Designing a minibinder against the phosphatase KdsC

An aspartate sits in a surface loop of our target, a negative charge just beyond a helix that displays a tyrosine, a threonine and a cysteine. The target is KdsC, the 3-deoxy-D-manno-octulosonate 8-phosphate phosphatase from Pseudomonadota, and our 63-residue minibinder meets it with two helices. Every structure here is computed, so take each effect on binding as a prediction rather than a measurement.

Here is the target: MITEKLKKIKLVITDIDGVLTDGLLHYDANGEAIKSFHVRDGLGIRMLIESGIQVAVLSGRDSSILRKRIADLKISHFILGKLEKESACFQLMQQNNVAAEETAYIGDDSVDLPAFAVCGLSFTVADAPQYVKTCADYVLQLGGGKGAFREMSDMILEAQGKSEVYATAKGFLKTVEKMTQ

Here is the starting binder: SIEMLKQGVLYFKKERDAERAKFKAAKNNGKSSVEERLEAVRKFLKAAFPYDYIKAQYERAKQ

Predicted complex (target, then binder):
């Protein structure tokens, strides 16, 4: 059932805070100073992209920290500082020439529910509020910033028969060589 | 009472499940508008919060 939806995915749209991070904001007098990202999620993003599945970032926040992470991971598609996530999802779908049924979304809070409504497959993280979990198509076993994105990306790659990207030494070395300077 | 809480859980679960089904149907309908899908989400949330609340009270009372 979910496997059939996973096979169709050509675009993954991800929230950041509470998904790629644990949801804590680390502030000083100048604003947010640090974000902590999980290394496995970063590799999951790269594995999707290298296998031909587009990845886009959609966040209501915009910061130099986030833009640096996006650049380091070589993510080409993003919309930052936008709270109306449903229209942003349609924009990303149109820019990438994908249908709603080919789009997965991962989010963790009430602001993500409009995106769940318009994307074909919705994921949430283990530490999301109960009403978000009830609304999502799939609840991941790992929490935000704790590898949840990687859990999802592994599910997608496995369903599409693309796990060779990281399951063999040859495939893994190709992926790593593309990520290094 | 515990029995009143149980009846509340059953009532609100039925309401929430009905709204969740409407939301999933609207999401899967190729002809539904964005506004229809967003309204379905709002109706689902309106039903889900009372259910989550009463379910928690019932489980606590059973201890």
């Amino acid at each position: 059932m979910i496997t059939e939806k996973l096979k169709k995915i050509k675009l993954v749209i991800t929230d950041i805070d509470g998904v790629l991070t644990d949801g804590l904001l680390h502030y000083d007098a100048n604003g947010e100073a640090i974000k902590s990202f999980h290394v496995r999620d970063g590799l999951g993003i790269r594995m999707l992209i290298e296998s031909g599945i587009q990845v886009a970032v959609l966040s209501g926040r915009d910061s130099s920290i986030l833009r640096k992470r996006i650049a380091d991971l070589k993510i080409s598609h993003f919309i930052l500082g936008k709270l109306e996530k449903e229209s942003a999802c349609f924009q990303l779908m149109q820019q990438n020439n994908v249908a709603a049924e080919e789009t997965a979304y991962i989010g963790d809070d009430s602001v993500d529910l409009p995106a769940f409504a318009v994307c074909g497959l919705s994921f949430t993280v283990a530490d999301a509020p109960q009403y978000v979990k009830t609304c999502a198509d799939y609840v991941l076993q790992l929490g935000g910033g704790k590898g949840a994105f990687r859990e999802m990306s592994d599910m997608i790659l496995e369903a599409q028969g693309k796990s060779e990207v990281y399951a063999t030494a040859k495939g893994f070395l190709k992926t790593v060589e593309k990520m290094t300077q | 009472s515990i029995e009143m809480l149980k009846q509340g859980v059953l009532y609100f679960k039925k309401e929430r499940d009905a709204e969740r089904a409407k939301f999933k149907a609207a999401k899967n309908n190729g002809k539904s508008s964005v506004e229809e899908r967003l309204e379905a989400v709002r109706k689902f949330l309106k039903a889900a919060f009372p259910y989550d609340y009463i379910k928690a009270q019932y489980e606590r009372a059973k201890q």

That aspartate is the target's D137, and it faces the binder's first helix. The second helix reaches from the target's F90 to its Y131. Each trial makes one substitution in the baseline, meaning the best binder so far.

We begin with L38Y, in the second helix, where the leucine rests against the target's E86 and P114. Grafting it onto the baseline loosens the predicted grip. The variant cannot be placed reliably, so we have no new contacts to read, though the ring may simply be too bulky. We keep leucine.

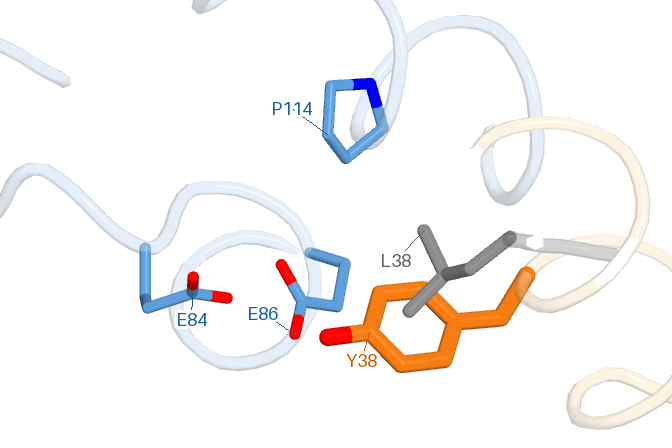
L38Y beside the target's E84, E86 and P114, with the old side chain gray, the new one orange and target residues blue. Throughout, dashed lines are the polar contacts of just the one model drawn; the description keeps to bonds found in a majority of the models.

Next door is R37K. The arginine lies against the target's A117 and hydrogen-bonds to its backbone. The thing to know about R37K is that it greatly strengthens the modelled interaction. Lysine still touches A117 but loses the hydrogen bond, while the binder's K27 gains contact with the target's F116, and its V41 with P114. Perhaps the slimmer side chain lets both helices settle better. R37K joins the baseline.

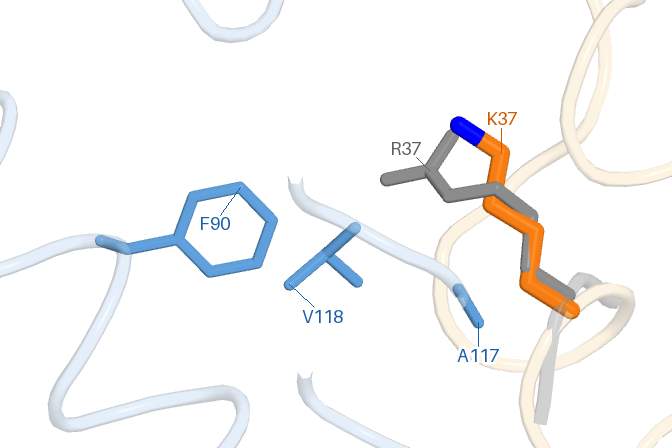
R37K with the target's F90, A117 and V118.

In the first helix, K24F replaces a lysine that touches the target's C135, hydrogen-bonds to its backbone and forms a salt bridge with D137. This variant behaves as an improved binder in the prediction. Phenylalanine keeps only the packing against C135, while the binder's R16 reaches the target's T134 and its K27 gains a hydrogen bond to S122. A nonpolar ring may be easier to bury here than a charge. We carry K24F forward.

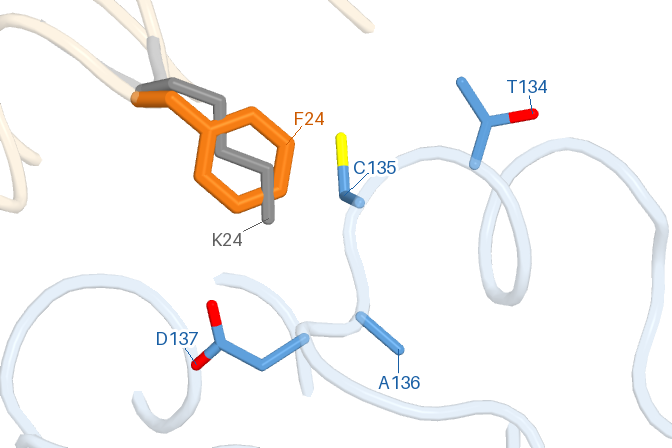
K24F with the target's T134, C135, A136 and D137.

F23Y adds a hydroxyl to the neighbouring ring, which nestles among the target's F116, A117 and C135. This substitution is predicted to loosen the grip. Tyrosine retains A117 and C135, but both it and the binder's K27 lose their packing with F116. The hydroxyl probably fits poorly in this nonpolar spot, and phenylalanine stays.

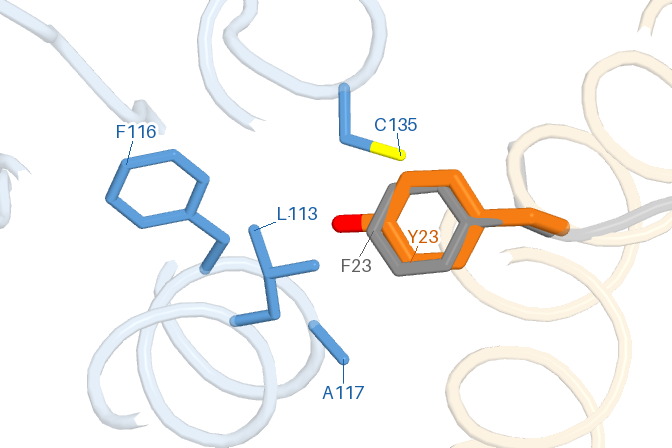
F23Y with the target's L113, F116, A117 and C135.

One turn along is K27H. This lysine lies across the target's F116 and A117, hydrogen-bonds to S122 and the backbones of F116 and C119, and forms a salt bridge with D137. What to know about K27H is that it greatly weakens the predicted interaction. No dependable bound arrangement emerges. Histidine, shorter and mostly neutral, presumably cannot reproduce that network, so we keep lysine.

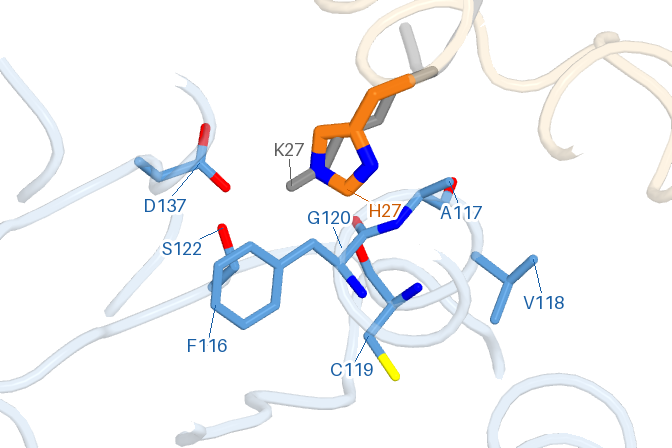
K27H laid onto the earlier design's pose, near the target's F116, C119, S122 and D137.

K27M swaps the same lysine, with its hydrogen bonds and salt bridge, for methionine. The variant is predicted to be a severely compromised binder, again with no trustworthy placement. Methionine offers similar length and flexibility, which suggests that the charged, hydrogen-donating tip is what matters. Lysine stays.

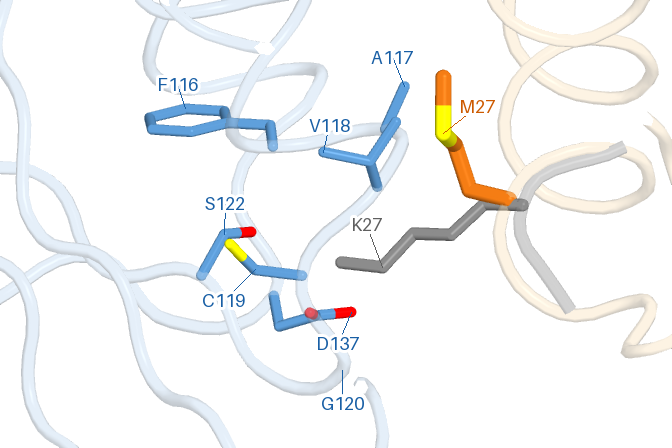
K27M laid onto the earlier design's pose, near the target's F116, C119, S122 and D137.

Earlier in the first helix, R16M replaces an arginine that leans on the target's T134. Grafting it onto the baseline leaves the predicted grip about the same. Methionine makes no lasting contact. The binder's R20 gains a hydrogen bond to T134 and its L45 meets the target's S110, while its K27 loses the bond to S122. Position 16 seems peripheral, and the baseline stands.

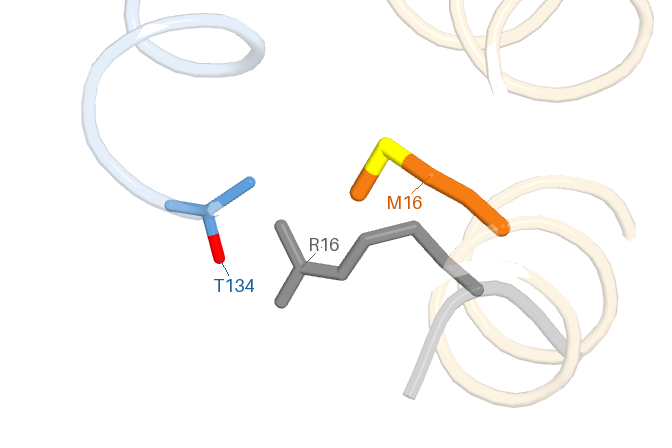
R16M with the target's T134.

In the second helix, F49H changes a ring that sits against the target's Y131. The thing to know here is that the modelled interaction is essentially left alone. Histidine also meets Y131, so either flat ring appears to serve. We retain phenylalanine.

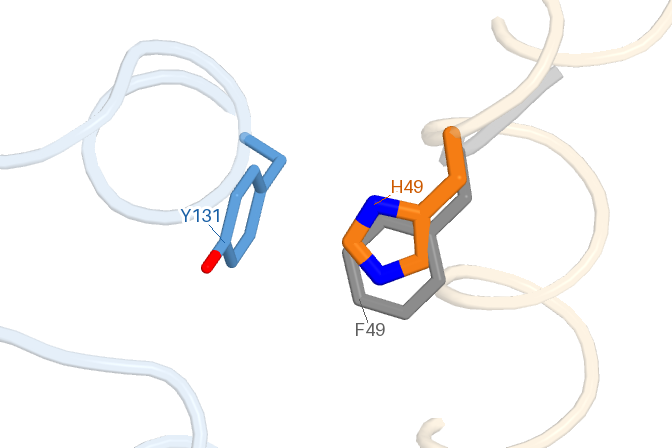
F49H with the target's Y131.

Now we return to the first helix for F24Y, where phenylalanine touches the target's C135. This variant behaves as a poorer binder in the prediction. Tyrosine keeps that contact and adds hydrogen bonds to the backbones of C135 and A136. The binder's L45 gains the target's S110, but its K27 loses the bond to S122. The new bonds may not repay the cost of stripping water from the hydroxyl. Phenylalanine remains.

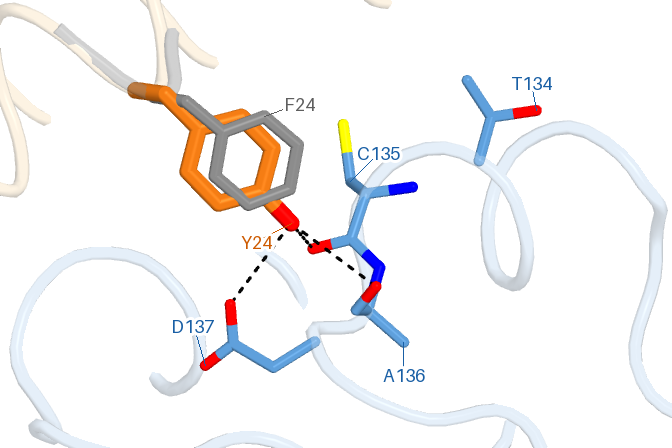
F24Y with the target's T134, C135, A136 and D137.

F44Y alters a second-helix ring that contacts the target's L113, Y131, T134 and C135. Adding it to the baseline leaves the computed grip roughly unchanged. Tyrosine gives up T134 and hydrogen-bonds to the backbone of Y131, while the binder's L45 and D52 pick up the target's S110 and Y131, respectively. Gains and losses may cancel, and we do not carry it forward.

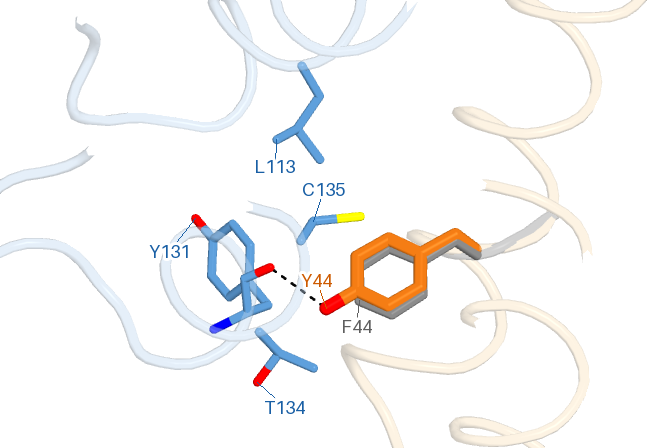
F44Y with the target's L113, Y131, T134 and C135.

Beside it, L45K replaces a leucine lying against the target's L113 and Y131. The point about L45K is that it weakens the predicted interaction. Lysine holds on to L113 alone, and the binder's K27 loses its bond to the target's S122. A charge probably suits this greasy patch poorly, so leucine stays.

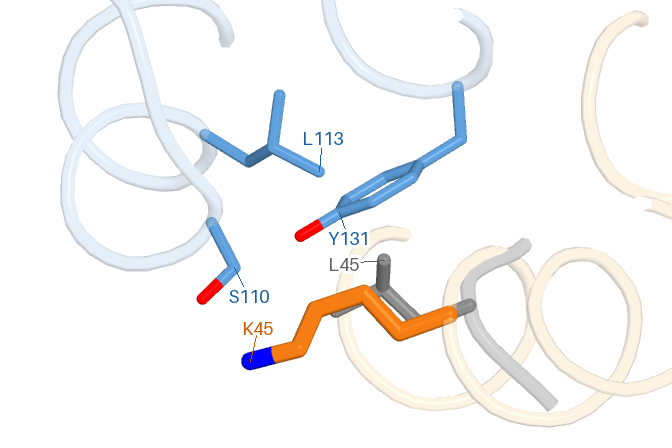
L45K with the target's S110, L113 and Y131.

F44L revisits the phenylalanine spanning the target's L113, Y131, T134 and C135. This variant behaves as an improved binder in the model. Leucine touches only T134 and C135, and the first helix's contacts shift. The binder's F24 moves from C135 to the target's A136 and D137, and its K27 gains G120, while its R20 and F23 stop packing against T134 and F116, respectively. A smaller hydrophobic side chain may let the binder seat more comfortably. F44L enters the baseline.

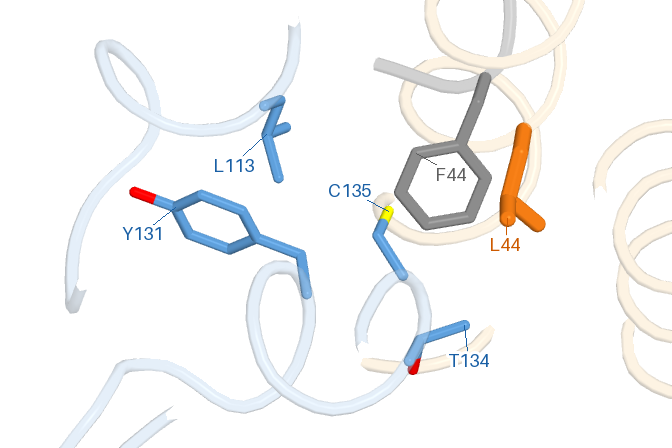
F44L with the target's L113, Y131, T134 and C135.

A25E changes a first-helix alanine that has no regular contact with the target. Grafting it on makes little difference to the predicted grip. Glutamate finds no partner either, probably because it faces solvent. We keep alanine.

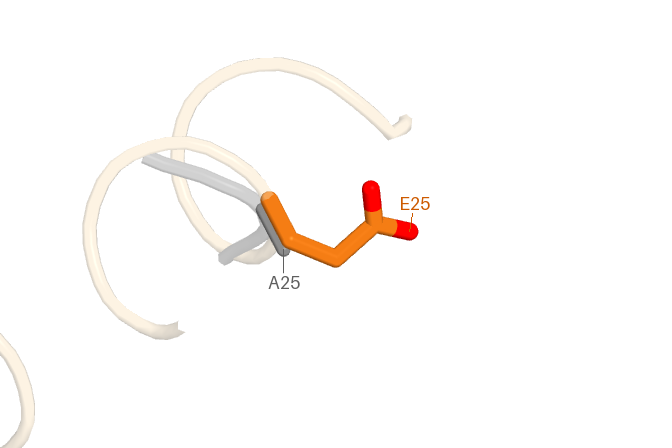
A25E, with no target residue near enough to draw.

L44G removes the side chain that now meets the target's T134 and C135. The thing to know about L44G is that it sharply weakens the modelled interaction, leaving the binder's position uncertain. Glycine likely opens a gap and destabilizes the helix, so trimming seems to help only while some hydrophobic bulk remains. Leucine stays.

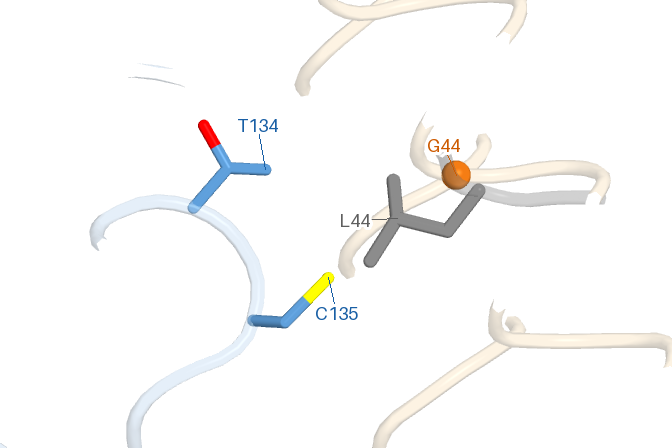
L44G with the target's T134 and C135.

L10K replaces a leucine early in the first helix, away from the target. The variant is predicted to bind about as well as the baseline. Lysine also stays clear of the interface, which likely explains the indifference, and we leave it aside.

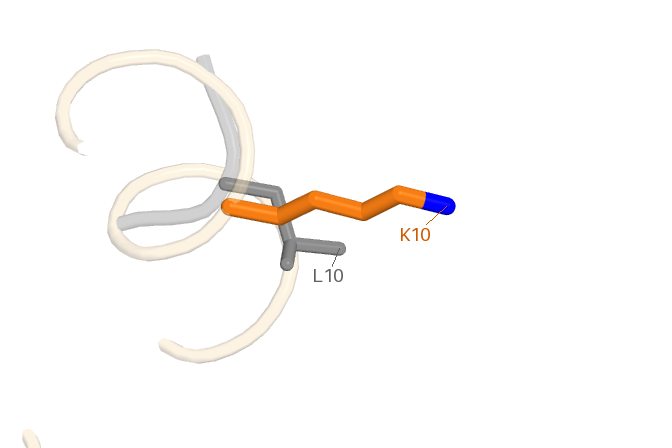
L10K, with no target residue near enough to draw.

R16T returns to the first-helix arginine, which now only grazes the target's T134. This substitution leaves the expected grip much as it was. Threonine grazes T134 too. The binder's V41 and D52 gain the target's L113 and Y131, respectively, while its F23 loses C135. Again the position looks peripheral, and we keep arginine.

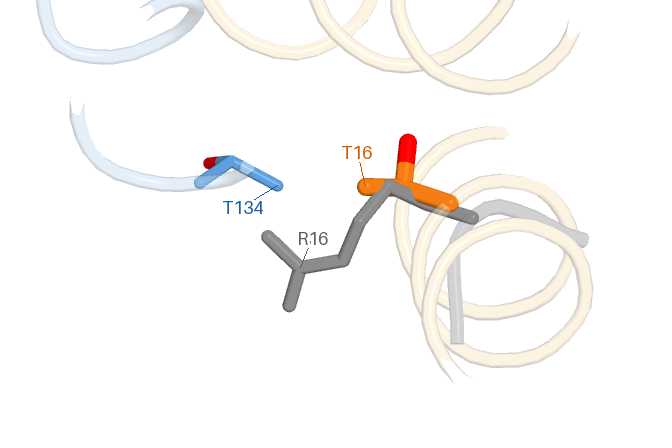
R16T with the target's T134.

L45F puts a ring where the second-helix leucine meets the target's L113 and Y131. What to know here is that the predicted interaction hardly changes. Phenylalanine keeps both partners and adds S110, while the binder's V41 gains L113 and its F23 loses C135. Set beside the lysine result, this suggests that nonpolar character matters more than exact shape. The baseline stands.

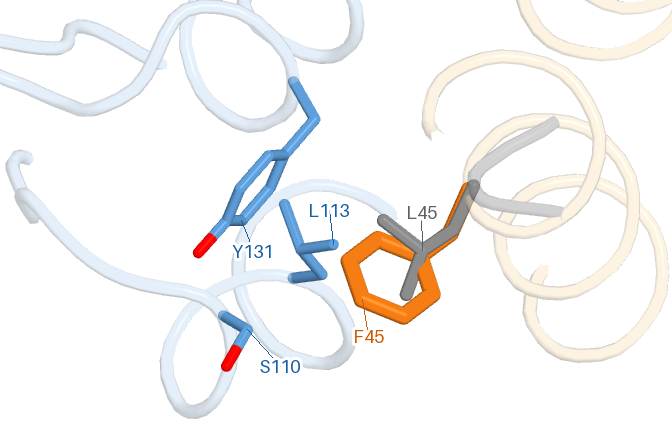
L45F with the target's S110, L113 and Y131.

S32T falls in the loop between the helices, where serine has no persistent target contact. In the prediction, this variant behaves as the baseline's equivalent. Threonine does not engage the target either, so its extra methyl probably has nothing to act on. Serine stays.

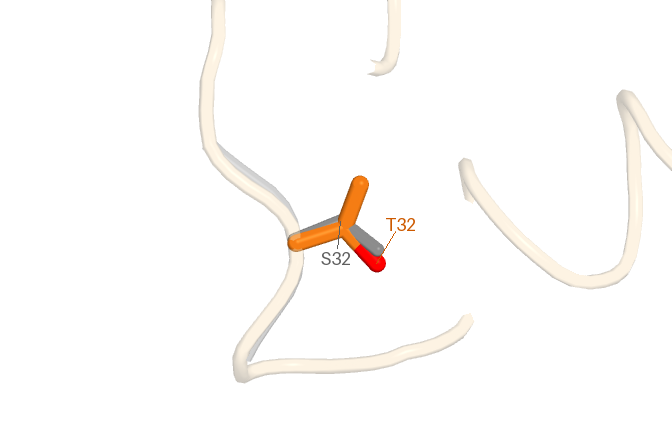
S32T, with no target residue near enough to draw.

The best design overall therefore carries R37K, K24F and F44L. It is predicted to bind far better than the start, and its interface is modelled with confidence.

Here is its sequence: SIEMLKQGVLYFKKERDAERAKFFAAKNNGKSSVEEKLEAVRKLLKAAFPYDYIKAQYERAKQ

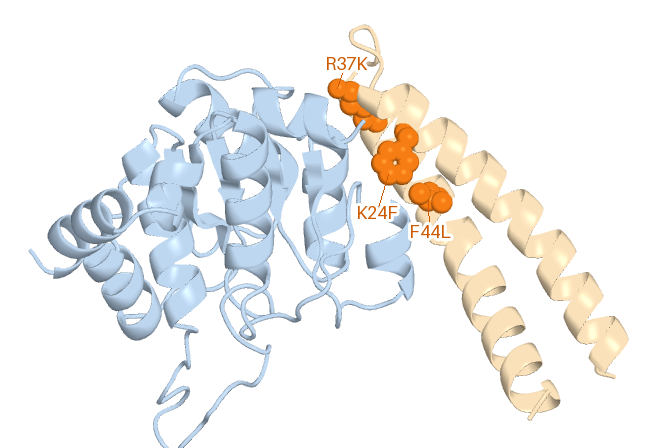
The whole final complex, with the target pale blue, the binder pale orange and the side chains changed by K24F, R37K and F44L as orange spheres.

So what does this target want? The predictions favor lysine at binder position 27, pairing with the target's D137 and hydrogen-bonding to S122 and the backbones of F116 and C119. Around it they favor nonpolar side chains: phenylalanine at 23 against the target's A117 and C135, phenylalanine at 24 against A136 and D137, leucine at 38 against E86 and P114, leucine at 44 against T134 and C135, and leucine or phenylalanine at 45 against L113 and Y131.

At binder position 37 they strongly prefer lysine to arginine, perhaps indirectly, since it has no steady target contact in the final complex. Position 49 accepts either ring tried, and 10, 16, 25 and 32 tolerate the substitutions made. The binder's R20, N28, V34, V41 and D52 also meet the target but remain untested.

The predictions argue against losing the charged tip at 27, placing tyrosine at 23, 24 or 38, putting lysine at 45, or emptying position 44. They also caution us that, on this surface, an extra hydrogen bond need not make a better design.